A phenylalanine in a surface loop is the most distinctive residue of this site on ribosome-binding factor A from Similichlamydia. The rest of the site combines mostly small or nonpolar loop residues with charged side chains on nearby helices.

The target sequence is: MRRRKARLDSLLREVIGEVIRDRVADPRVSSFLTITEVDVSPDLRRARVGVSILGSQEEREVTLRTLQNMSKFVGTEAARLVTLRYFPSLQFFSDRRIEEAARLEELLRQANYTG

The binder is a 123-residue nanobody that starts as: QVQLVETGGGLVQAGGSLRLSCVASGGTFSIYNMGWFRQAPGKERDFVAGIKWSDGKTYYQDSVKGRFTISRDNAKNTVYLQMNSLKPEDTAVYYCKALILRPGRPGPGENVWGRGTLVTVSS

Modelled complex:
């Protein structure tokens, strides 16, 4: 069960990322984003999709809103790339963990390496 | 039909530099944005750097900030990626991507990808 969920989460992250990079051409959606995680619910009906979006706060908000408004389109396109009977509905959220990790790494570089 | 052609890849020693170029051509179009992605063996294609054509704003993945610089030549429909302080972890096929708009076509734009150029950074 946990192995199947982990494989499903990883598969959906790949295909959703591909759809957004290749099939979403709305200028309101930032081309400069990364899908960081997918978490499929236990009943397989919903999936939370983490996105790291580069840009101003306004650009991030517009991107998230637009992705959510087109979530059925993204789901339909992603479903064509997998063999699932029912594709989960997608909920997008802003994932700032990559930004936090990069900030920590920068602080360590500024403090110089002390071995 | 719009084509993107990347040049400038090659083999370089760690700490070295390379400059990638990508030219968009083919028919009548305007560029909304252009950027670079990379794919290391066995990994997903990841965003590296991008530029919005209307205002020239630049965007960088945190792992390349301070080392890579994206720039453009509007007249030539060209984007450049200056890669400095290269690390073995930067080894990948680098792909150019553009979101283009065509005059008189309603609806969303069109995503176009280049064929990629290999960058190998030896230790």
């Amino acid at each position: 069960m946990r192995r199947r969920k982990a494989r499903l989460d990883s598969l959906l992250r790949e295909v959703i990322g591909e759809v957004i990079r290749d099939r979403v051409a709305d200028p309101r959606v930032s081309s400069f984003l990364t899908i960081t995680e997918v978490d499929v619910s236990p009943d397989l009906r919903r999936a939370r999709v983490g996105v790291s979006i580069l840009g101003s706060q306004e650009e991030r908000e517009v991107t998230l809103r637009t992705l959510q408004n087109m979530s059925k389109f993204v789901g339909t396109e992603a479903a064509r790339l997998v063999t699932l009977r029912y594709f989960p509905s997608l909920q997008f959220f802003s994932d700032r963990r990559i930004e936090e990790a990069a900030r920590l790494e920068e602080l360590l570089r500024q403090a110089n390496y002390t071995g | 039909q719009v084509q993107l052609v990347e040049t400038g890849g090659g083999l370089v020693q760690a700490g070295g530099s390379l400059r990638l170029s990508c030219v968009a051509s083919g028919g009548t179009f305007s560029i909304y944005n252009m950027g670079w992605f990379r794919q290391a063996p066995g990994k997903e294609r990841d965003f590296v750097a991008g530029i919005k054509w209307s205002d020239g704003k630049t965007y960088y993945q945190d792992s390349v900030k301070g080392r890579f610089t994206i720039s453009r030549d509007n007249a030539k429909n060209t984007v450049y990626l200056q890669m400095n302080s290269l690390k073995p972890e930067d080894t990948a096929v680098y792909y150019c991507k553009a979101l283009i708009l065509r005059p008189g076509r309603p609806g969303p734009g069109e995503n176009v990808w280049g064929r990629g150029t290999l960058v190998t950074v030896s230790s």

None of these binders has been made or assayed, so structures and outcomes alike are computed predictions. Residues are numbered sequentially along each chain, not by an antibody scheme.

In the starting model, that phenylalanine, Phe32, lies against the binder's Asn33, Phe47 and Tyr59. The nanobody's third binding loop, CDR3, gathers around target Ala25 and hydrogen-bonds to the backbone leading up to it, while Tyr32 in CDR1 meets target Pro27. The framework also takes part: Phe37 and Trp113 rest on target Arg21, and Glu44 forms a salt bridge with target Arg13. This design is the current lead until a candidate betters it.

Does the Leu99→Thr candidate bind the target more tightly than the current lead does? No, it is predicted to bind far less tightly. Leu99 in CDR3 rests against target Ala25, and with threonine there the nanobody has no reliable placement. Threonine is shorter, more polar and branched next to the backbone, so it probably cannot reproduce leucine's fit.

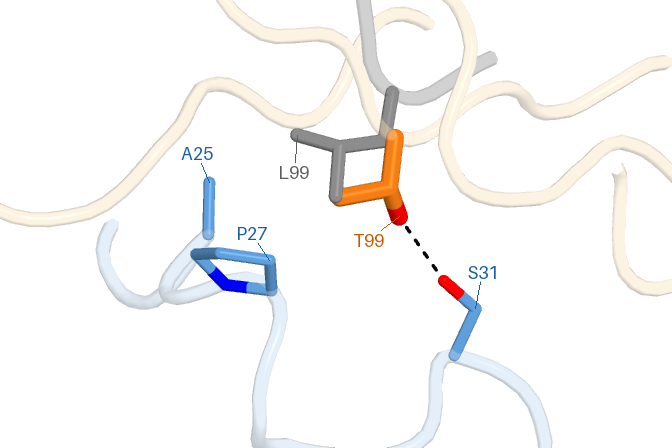
Leu99→Thr is shown with the old side chain in gray, the new one in orange, and target Ala25, Pro27 and Ser31 in blue. Only one of the repeated predictions is pictured each time, with dashes for its possible hydrogen bonds; a bond that most other predictions lack is treated as absent in the text.

Should we expect Gly109→Pro to leave binding intact, or alter it? Expect it to alter binding, much for the worse. Gly109 in CDR3 makes a backbone-to-backbone hydrogen bond with target Ala25, and the proline candidate finds no convincing bound position. Proline lacks an amide hydrogen and restricts the backbone's shape, either of which could spoil that pairing.

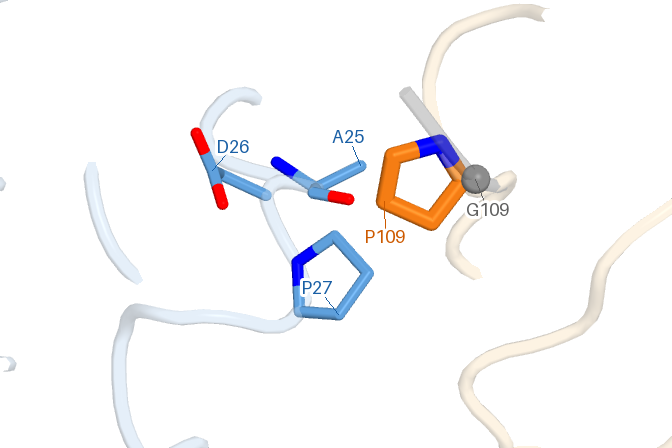
Gly109→Pro is laid onto the earlier design's pose beside target Ala25, Asp26 and Pro27.

Does Ile51→Val reduce the binder's affinity for the target? No, predicted affinity seems steady. Either residue at this CDR2 position only grazes target Phe32, which may be why losing a methyl group matters little. Binder Leu99 picks up a contact with target Pro27, but with no clear benefit the change is not kept.

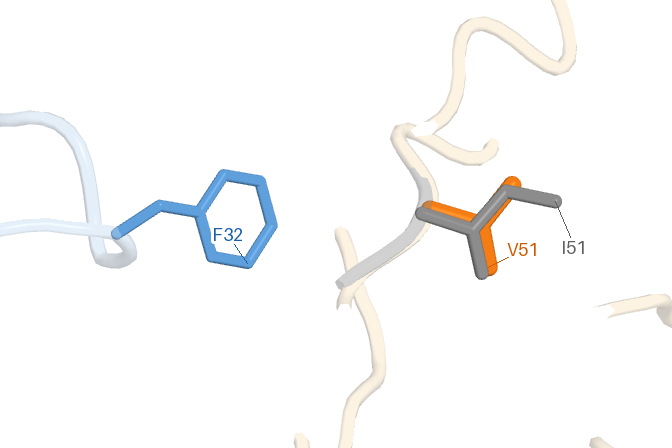
Ile51→Val appears next to target Phe32.

Does Tyr59→Arg weaken binding? Yes, severely, according to the prediction. The binder's Tyr59, in CDR2, lies against target Phe32, Leu54, Gly55 and Glu59, and hydrogen-bonds to that glutamate. Arginine could in principle pair with the acid, yet no dependable complex emerges. A flexible, charged chain seems a poor substitute for a ring on this largely nonpolar patch.

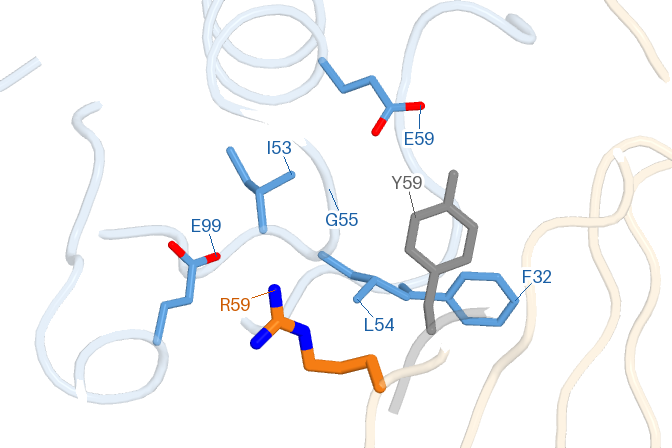
Tyr59→Arg is drawn among target Phe32, Ile53, Leu54, Gly55, Glu59 and Glu99.

Does the Tyr59→Lys candidate hold the target more tightly than the current lead does? No, its computed binding is much weaker. Lysine also offers a positive charge to target Glu59, but has no flat face to lay against Phe32 and Leu54, and its bound position is uncertain. An opposite charge apparently cannot make up for the tyrosine's packing.

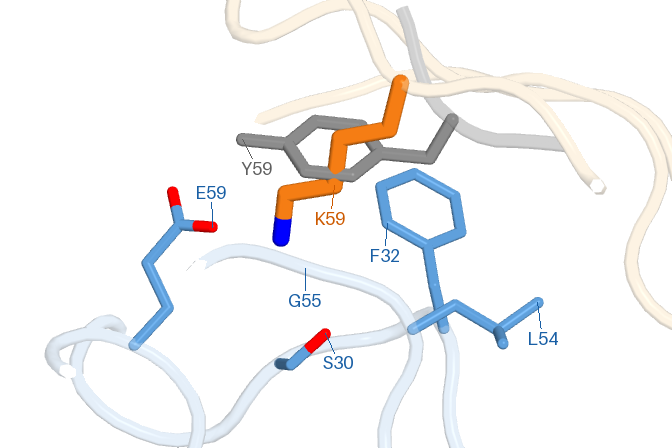
Tyr59→Lys is shown with target Ser30, Phe32, Leu54, Gly55 and Glu59.

Should we expect Tyr59→Leu to preserve binding, or shift it? Expect a large shift for the worse. Leucine is nonpolar, like target Phe32 and Leu54, but this candidate cannot be placed with confidence either. Hydrophobicity alone seems insufficient, and the missing ingredient could be tyrosine's reach, its ring or its hydrogen bond to target Glu59.

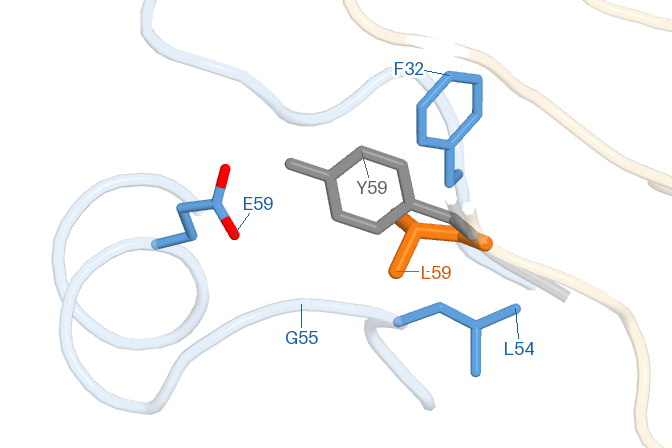
Tyr59→Leu appears beside target Phe32, Leu54, Gly55 and Glu59.

Does Leu99→Tyr lower affinity for the target? Yes, modelled affinity drops sharply. A large aromatic side chain replaces the leucine that touches target Ala25, and no trustworthy arrangement of the two proteins results. Since the smaller threonine also fares badly, this position may need a particular size and shape.

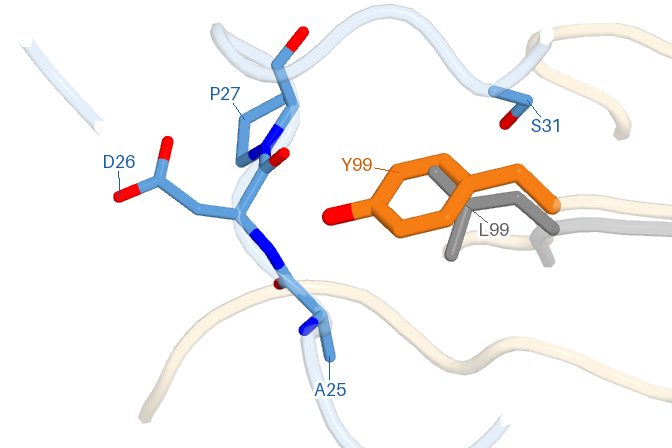
Leu99→Tyr is drawn with target Ala25, Asp26, Pro27 and Ser31.

Does Gly50→Ser weaken binding? Yes, and the predicted loss is large. Gly50 in CDR2 only brushes target Phe32, and the serine candidate has no settled position, so the contacts explain little. Perhaps there is no room for a side chain here, or the nanobody's local structure depends on glycine.

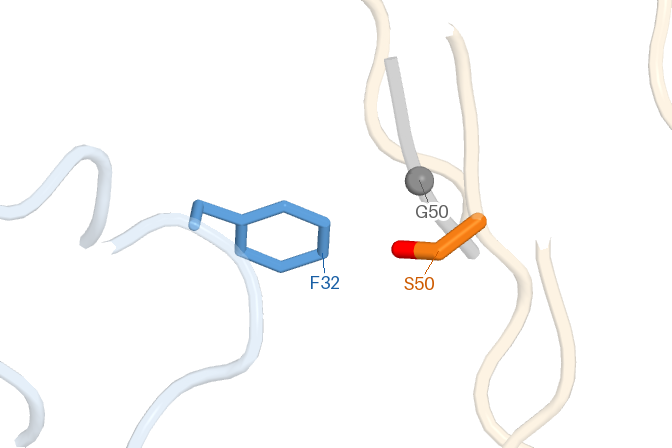
Gly50→Ser is shown near target Phe32.

Does the Tyr32→Leu candidate bind more tightly than the current lead does? No, it is predicted to bind less tightly, though the loss is milder than the earlier ones. Binder Tyr32 rests on target Pro27 and hydrogen-bonds to its backbone, whereas the leucine candidate's placement is unclear. Aromatic rings pack well against proline, and leucine's side chain has neither a ring nor a hydrogen-bonding group, which plausibly accounts for the cost.

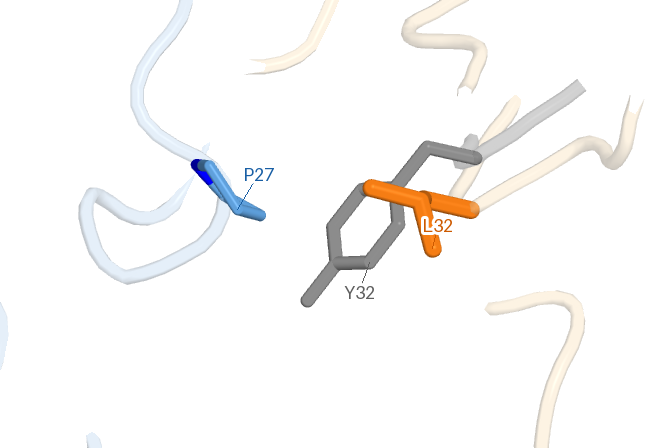
Tyr32→Leu appears alongside target Pro27.

Should we expect Tyr59→Asp to leave binding as it is, or alter it? Expect it to make binding far worse. Aspartate is too short to cover the patch around target Phe32 and Leu54, and it would bring a negative charge toward target Glu59. No reliable complex is available to confirm this, but the other replacements suggest that losing tyrosine is damaging even without repulsion.

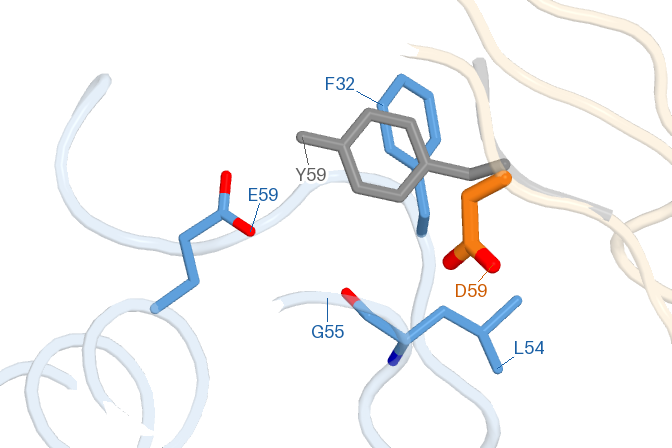
Tyr59→Asp is overlaid on the earlier design's pose with target Phe32, Leu54, Gly55 and Glu59.

Does Pro108→Glu reduce the binder's affinity? No, predicted affinity increases, and this candidate becomes the current lead. Pro108 in CDR3 sits against target Ala25, which the glutamate hardly reaches. Elsewhere, binder Lys57 gains a salt bridge with target Glu59. The local contacts do not explain the improvement, though removing proline's constraint may let the loop settle more comfortably.

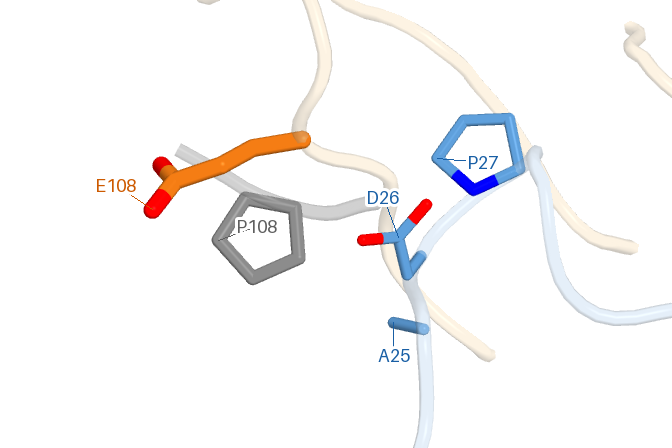
Pro108→Glu is drawn beside target Ala25, Asp26 and Pro27.

Does Leu99→Ile weaken binding? Yes, computed binding falls far below that of the current lead, which now carries Glu108. In that lead, Leu99 touches both Ala25 and Pro27 of the target, while isoleucine keeps only Ala25. The two side chains are isomers, so the likely problem is shape: branching nearer the backbone may shorten the reach or crowd the loop.

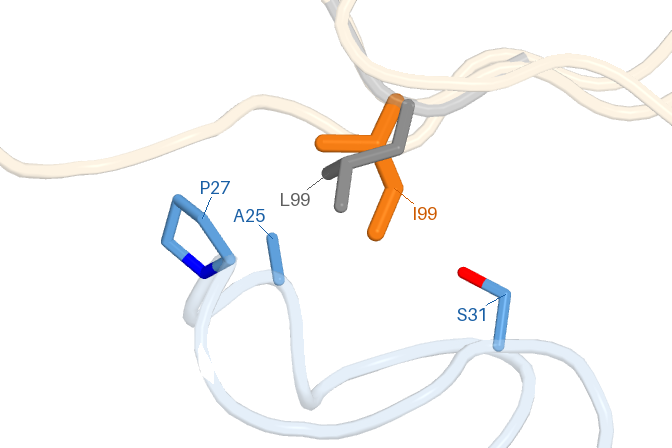
Leu99→Ile is shown with target Ala25, Pro27 and Ser31.

Does the Asn33→Ile candidate bind more tightly than the current lead does? No, far less tightly in the prediction. Asn33 in CDR1 hydrogen-bonds to target Ser31 and leans on Phe32, and with isoleucine no credible bound arrangement appears. A nonpolar side chain might suit the phenylalanine, but it cannot bond to the serine, which suggests that the polar contact matters.

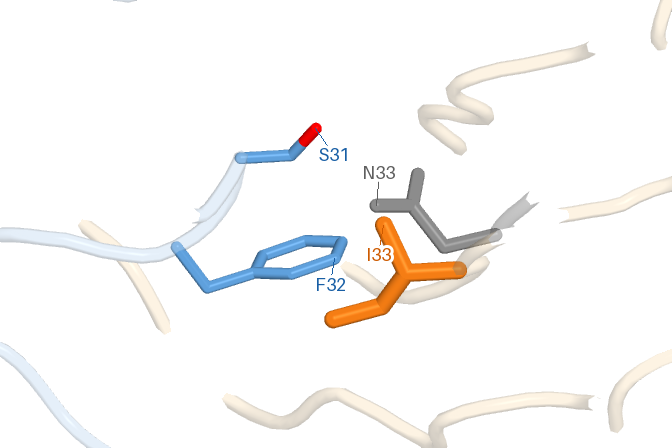
Asn33→Ile appears with target Ser31 and Phe32.

Should we expect Asn33→Asp to leave binding intact, or alter it? Expect it to alter binding for the better, so Asp33 joins Glu108 in the current lead. Aspartate has nearly the shape of asparagine and retains both the hydrogen bond to target Ser31 and the contact with Phe32. Binder Lys97 moves its hydrogen bond from the backbone of target Arg21 to Ser31, while binder Asn111 regains the bond to Arg21's backbone that it has in the starting model. The new negative charge may help by drawing Lys97 toward the serine.

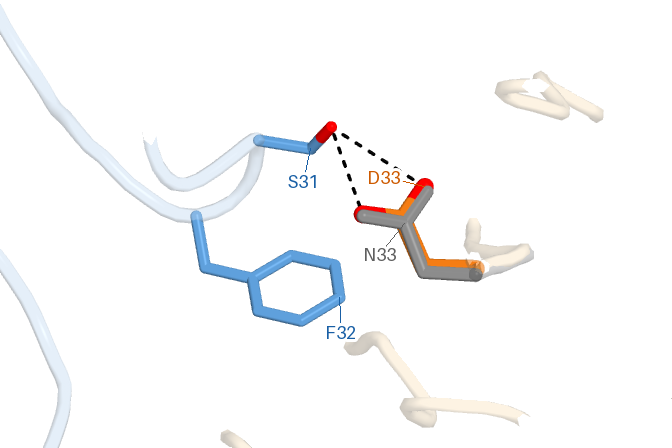
Asn33→Asp is drawn next to target Ser31 and Phe32.

Does Gly104→Asp lower affinity for the target? No, modelled affinity stays about level. Neither residue at this CDR3 position makes lasting contact with the target, so the added charge probably has little to act on. The current lead keeps its glycine.

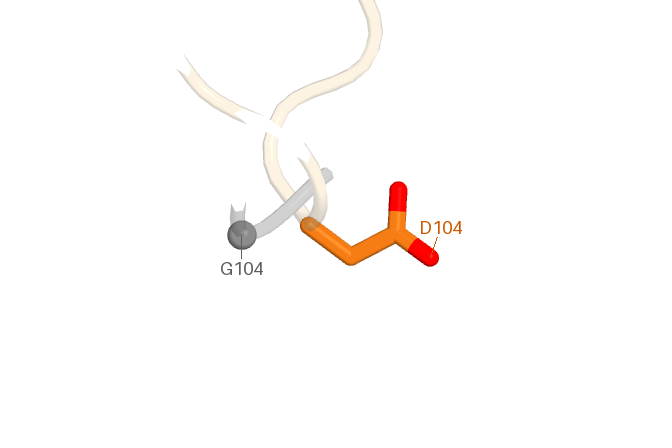
Gly104→Asp is shown with no target residue close enough to draw.

Does Ile51→Val weaken binding now that Asp33 and Glu108 are present? No, predicted binding again looks unaffected. Both side chains merely skim target Phe32, so the position seems to tolerate this small trim in either setting. Isoleucine stays in the current lead.

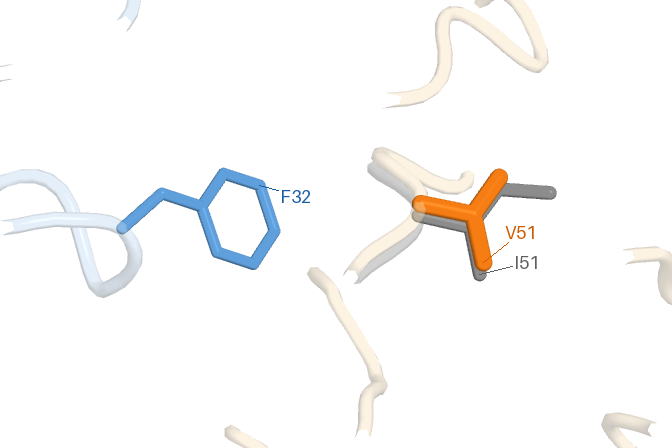
Ile51→Val is pictured beside target Phe32.

Does Leu99→Tyr, made alongside Asp33 and Glu108, give tighter binding than the current lead? No, the predicted binding is far weaker. Where leucine touches target Ala25, tyrosine contacts both Ala25 and Pro27 and hydrogen-bonds to the backbone of Ala25. Binder Glu44 also comes to rest against target Arg13 and escapes the like charge of Glu14. However, binder Gly109 loses its backbone bond with target Ala25, and binder Lys97 loses its bond to target Ser31. The bulky ring seems to win its contacts by displacing more valuable ones, and the change is dropped.

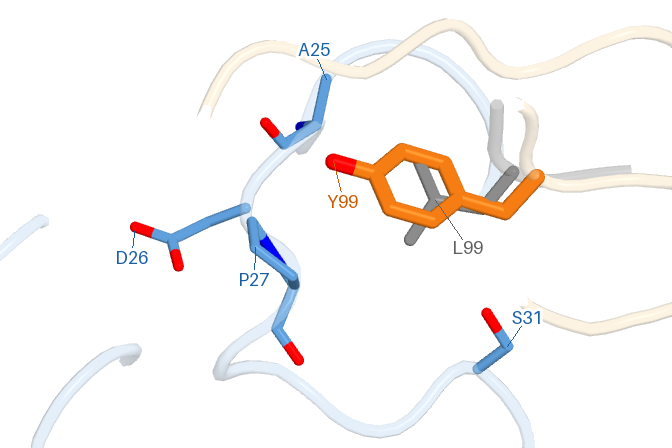
Leu99→Tyr appears among target Ala25, Asp26, Pro27 and Ser31.

The best design overall carries Asn33→Asp + Pro108→Glu. It is predicted to bind far better than the starting nanobody, although confidence in its modelled interface is only moderate.

Its sequence is: QVQLVETGGGLVQAGGSLRLSCVASGGTFSIYDMGWFRQAPGKERDFVAGIKWSDGKTYYQDSVKGRFTISRDNAKNTVYLQMNSLKPEDTAVYYCKALILRPGRPGEGENVWGRGTLVTVSS

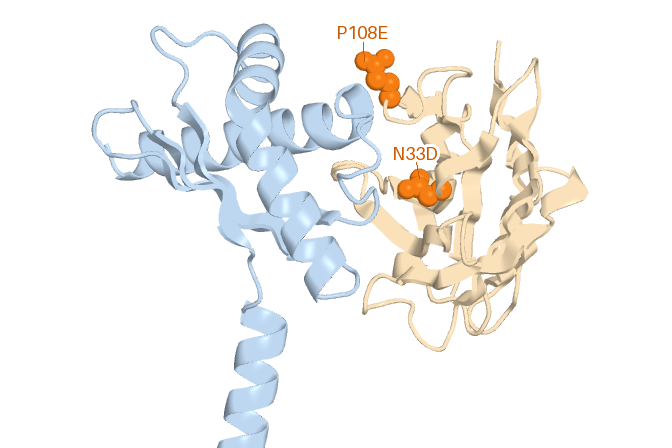
The whole final complex is shown with the target in pale blue, the binder in pale orange, and the side chains from Asn33→Asp + Pro108→Glu as orange spheres.

For this target, the predictions favor a binder that covers Phe32 and Leu54 with aromatic rings, supplied here by Phe47 and Tyr59. Tyrosine at binder position 59 also hydrogen-bonds to target Glu59, and the basic, acidic and aliphatic replacements tried all do much worse. In the final model, the salt bridge to that glutamate comes from binder Lys52 rather than Lys57. Nearby, binder position 50 is best left as glycine, and position 33 favors a short polar side chain, preferably aspartate, which shares target Ser31 with binder Lys97.

Along the target loop holding Ala25 and Pro27, the predictions favor tyrosine at binder position 32, leucine at 99 and glycine at 109, with glutamate preferred to proline at 108. Binder Asn111 bonds to the adjoining target backbone, while Phe37, Trp113 and Glu44 meet the target's charged helical residues, though no candidate probes their importance. Valine at binder position 51 and aspartate at 104 make little difference. The things to avoid are extra bulk or branching next to the backbone at 99, proline at 109, a nonpolar side chain at 33, and new contacts that come at the expense of the existing hydrogen bonds to target Ala25 and Ser31.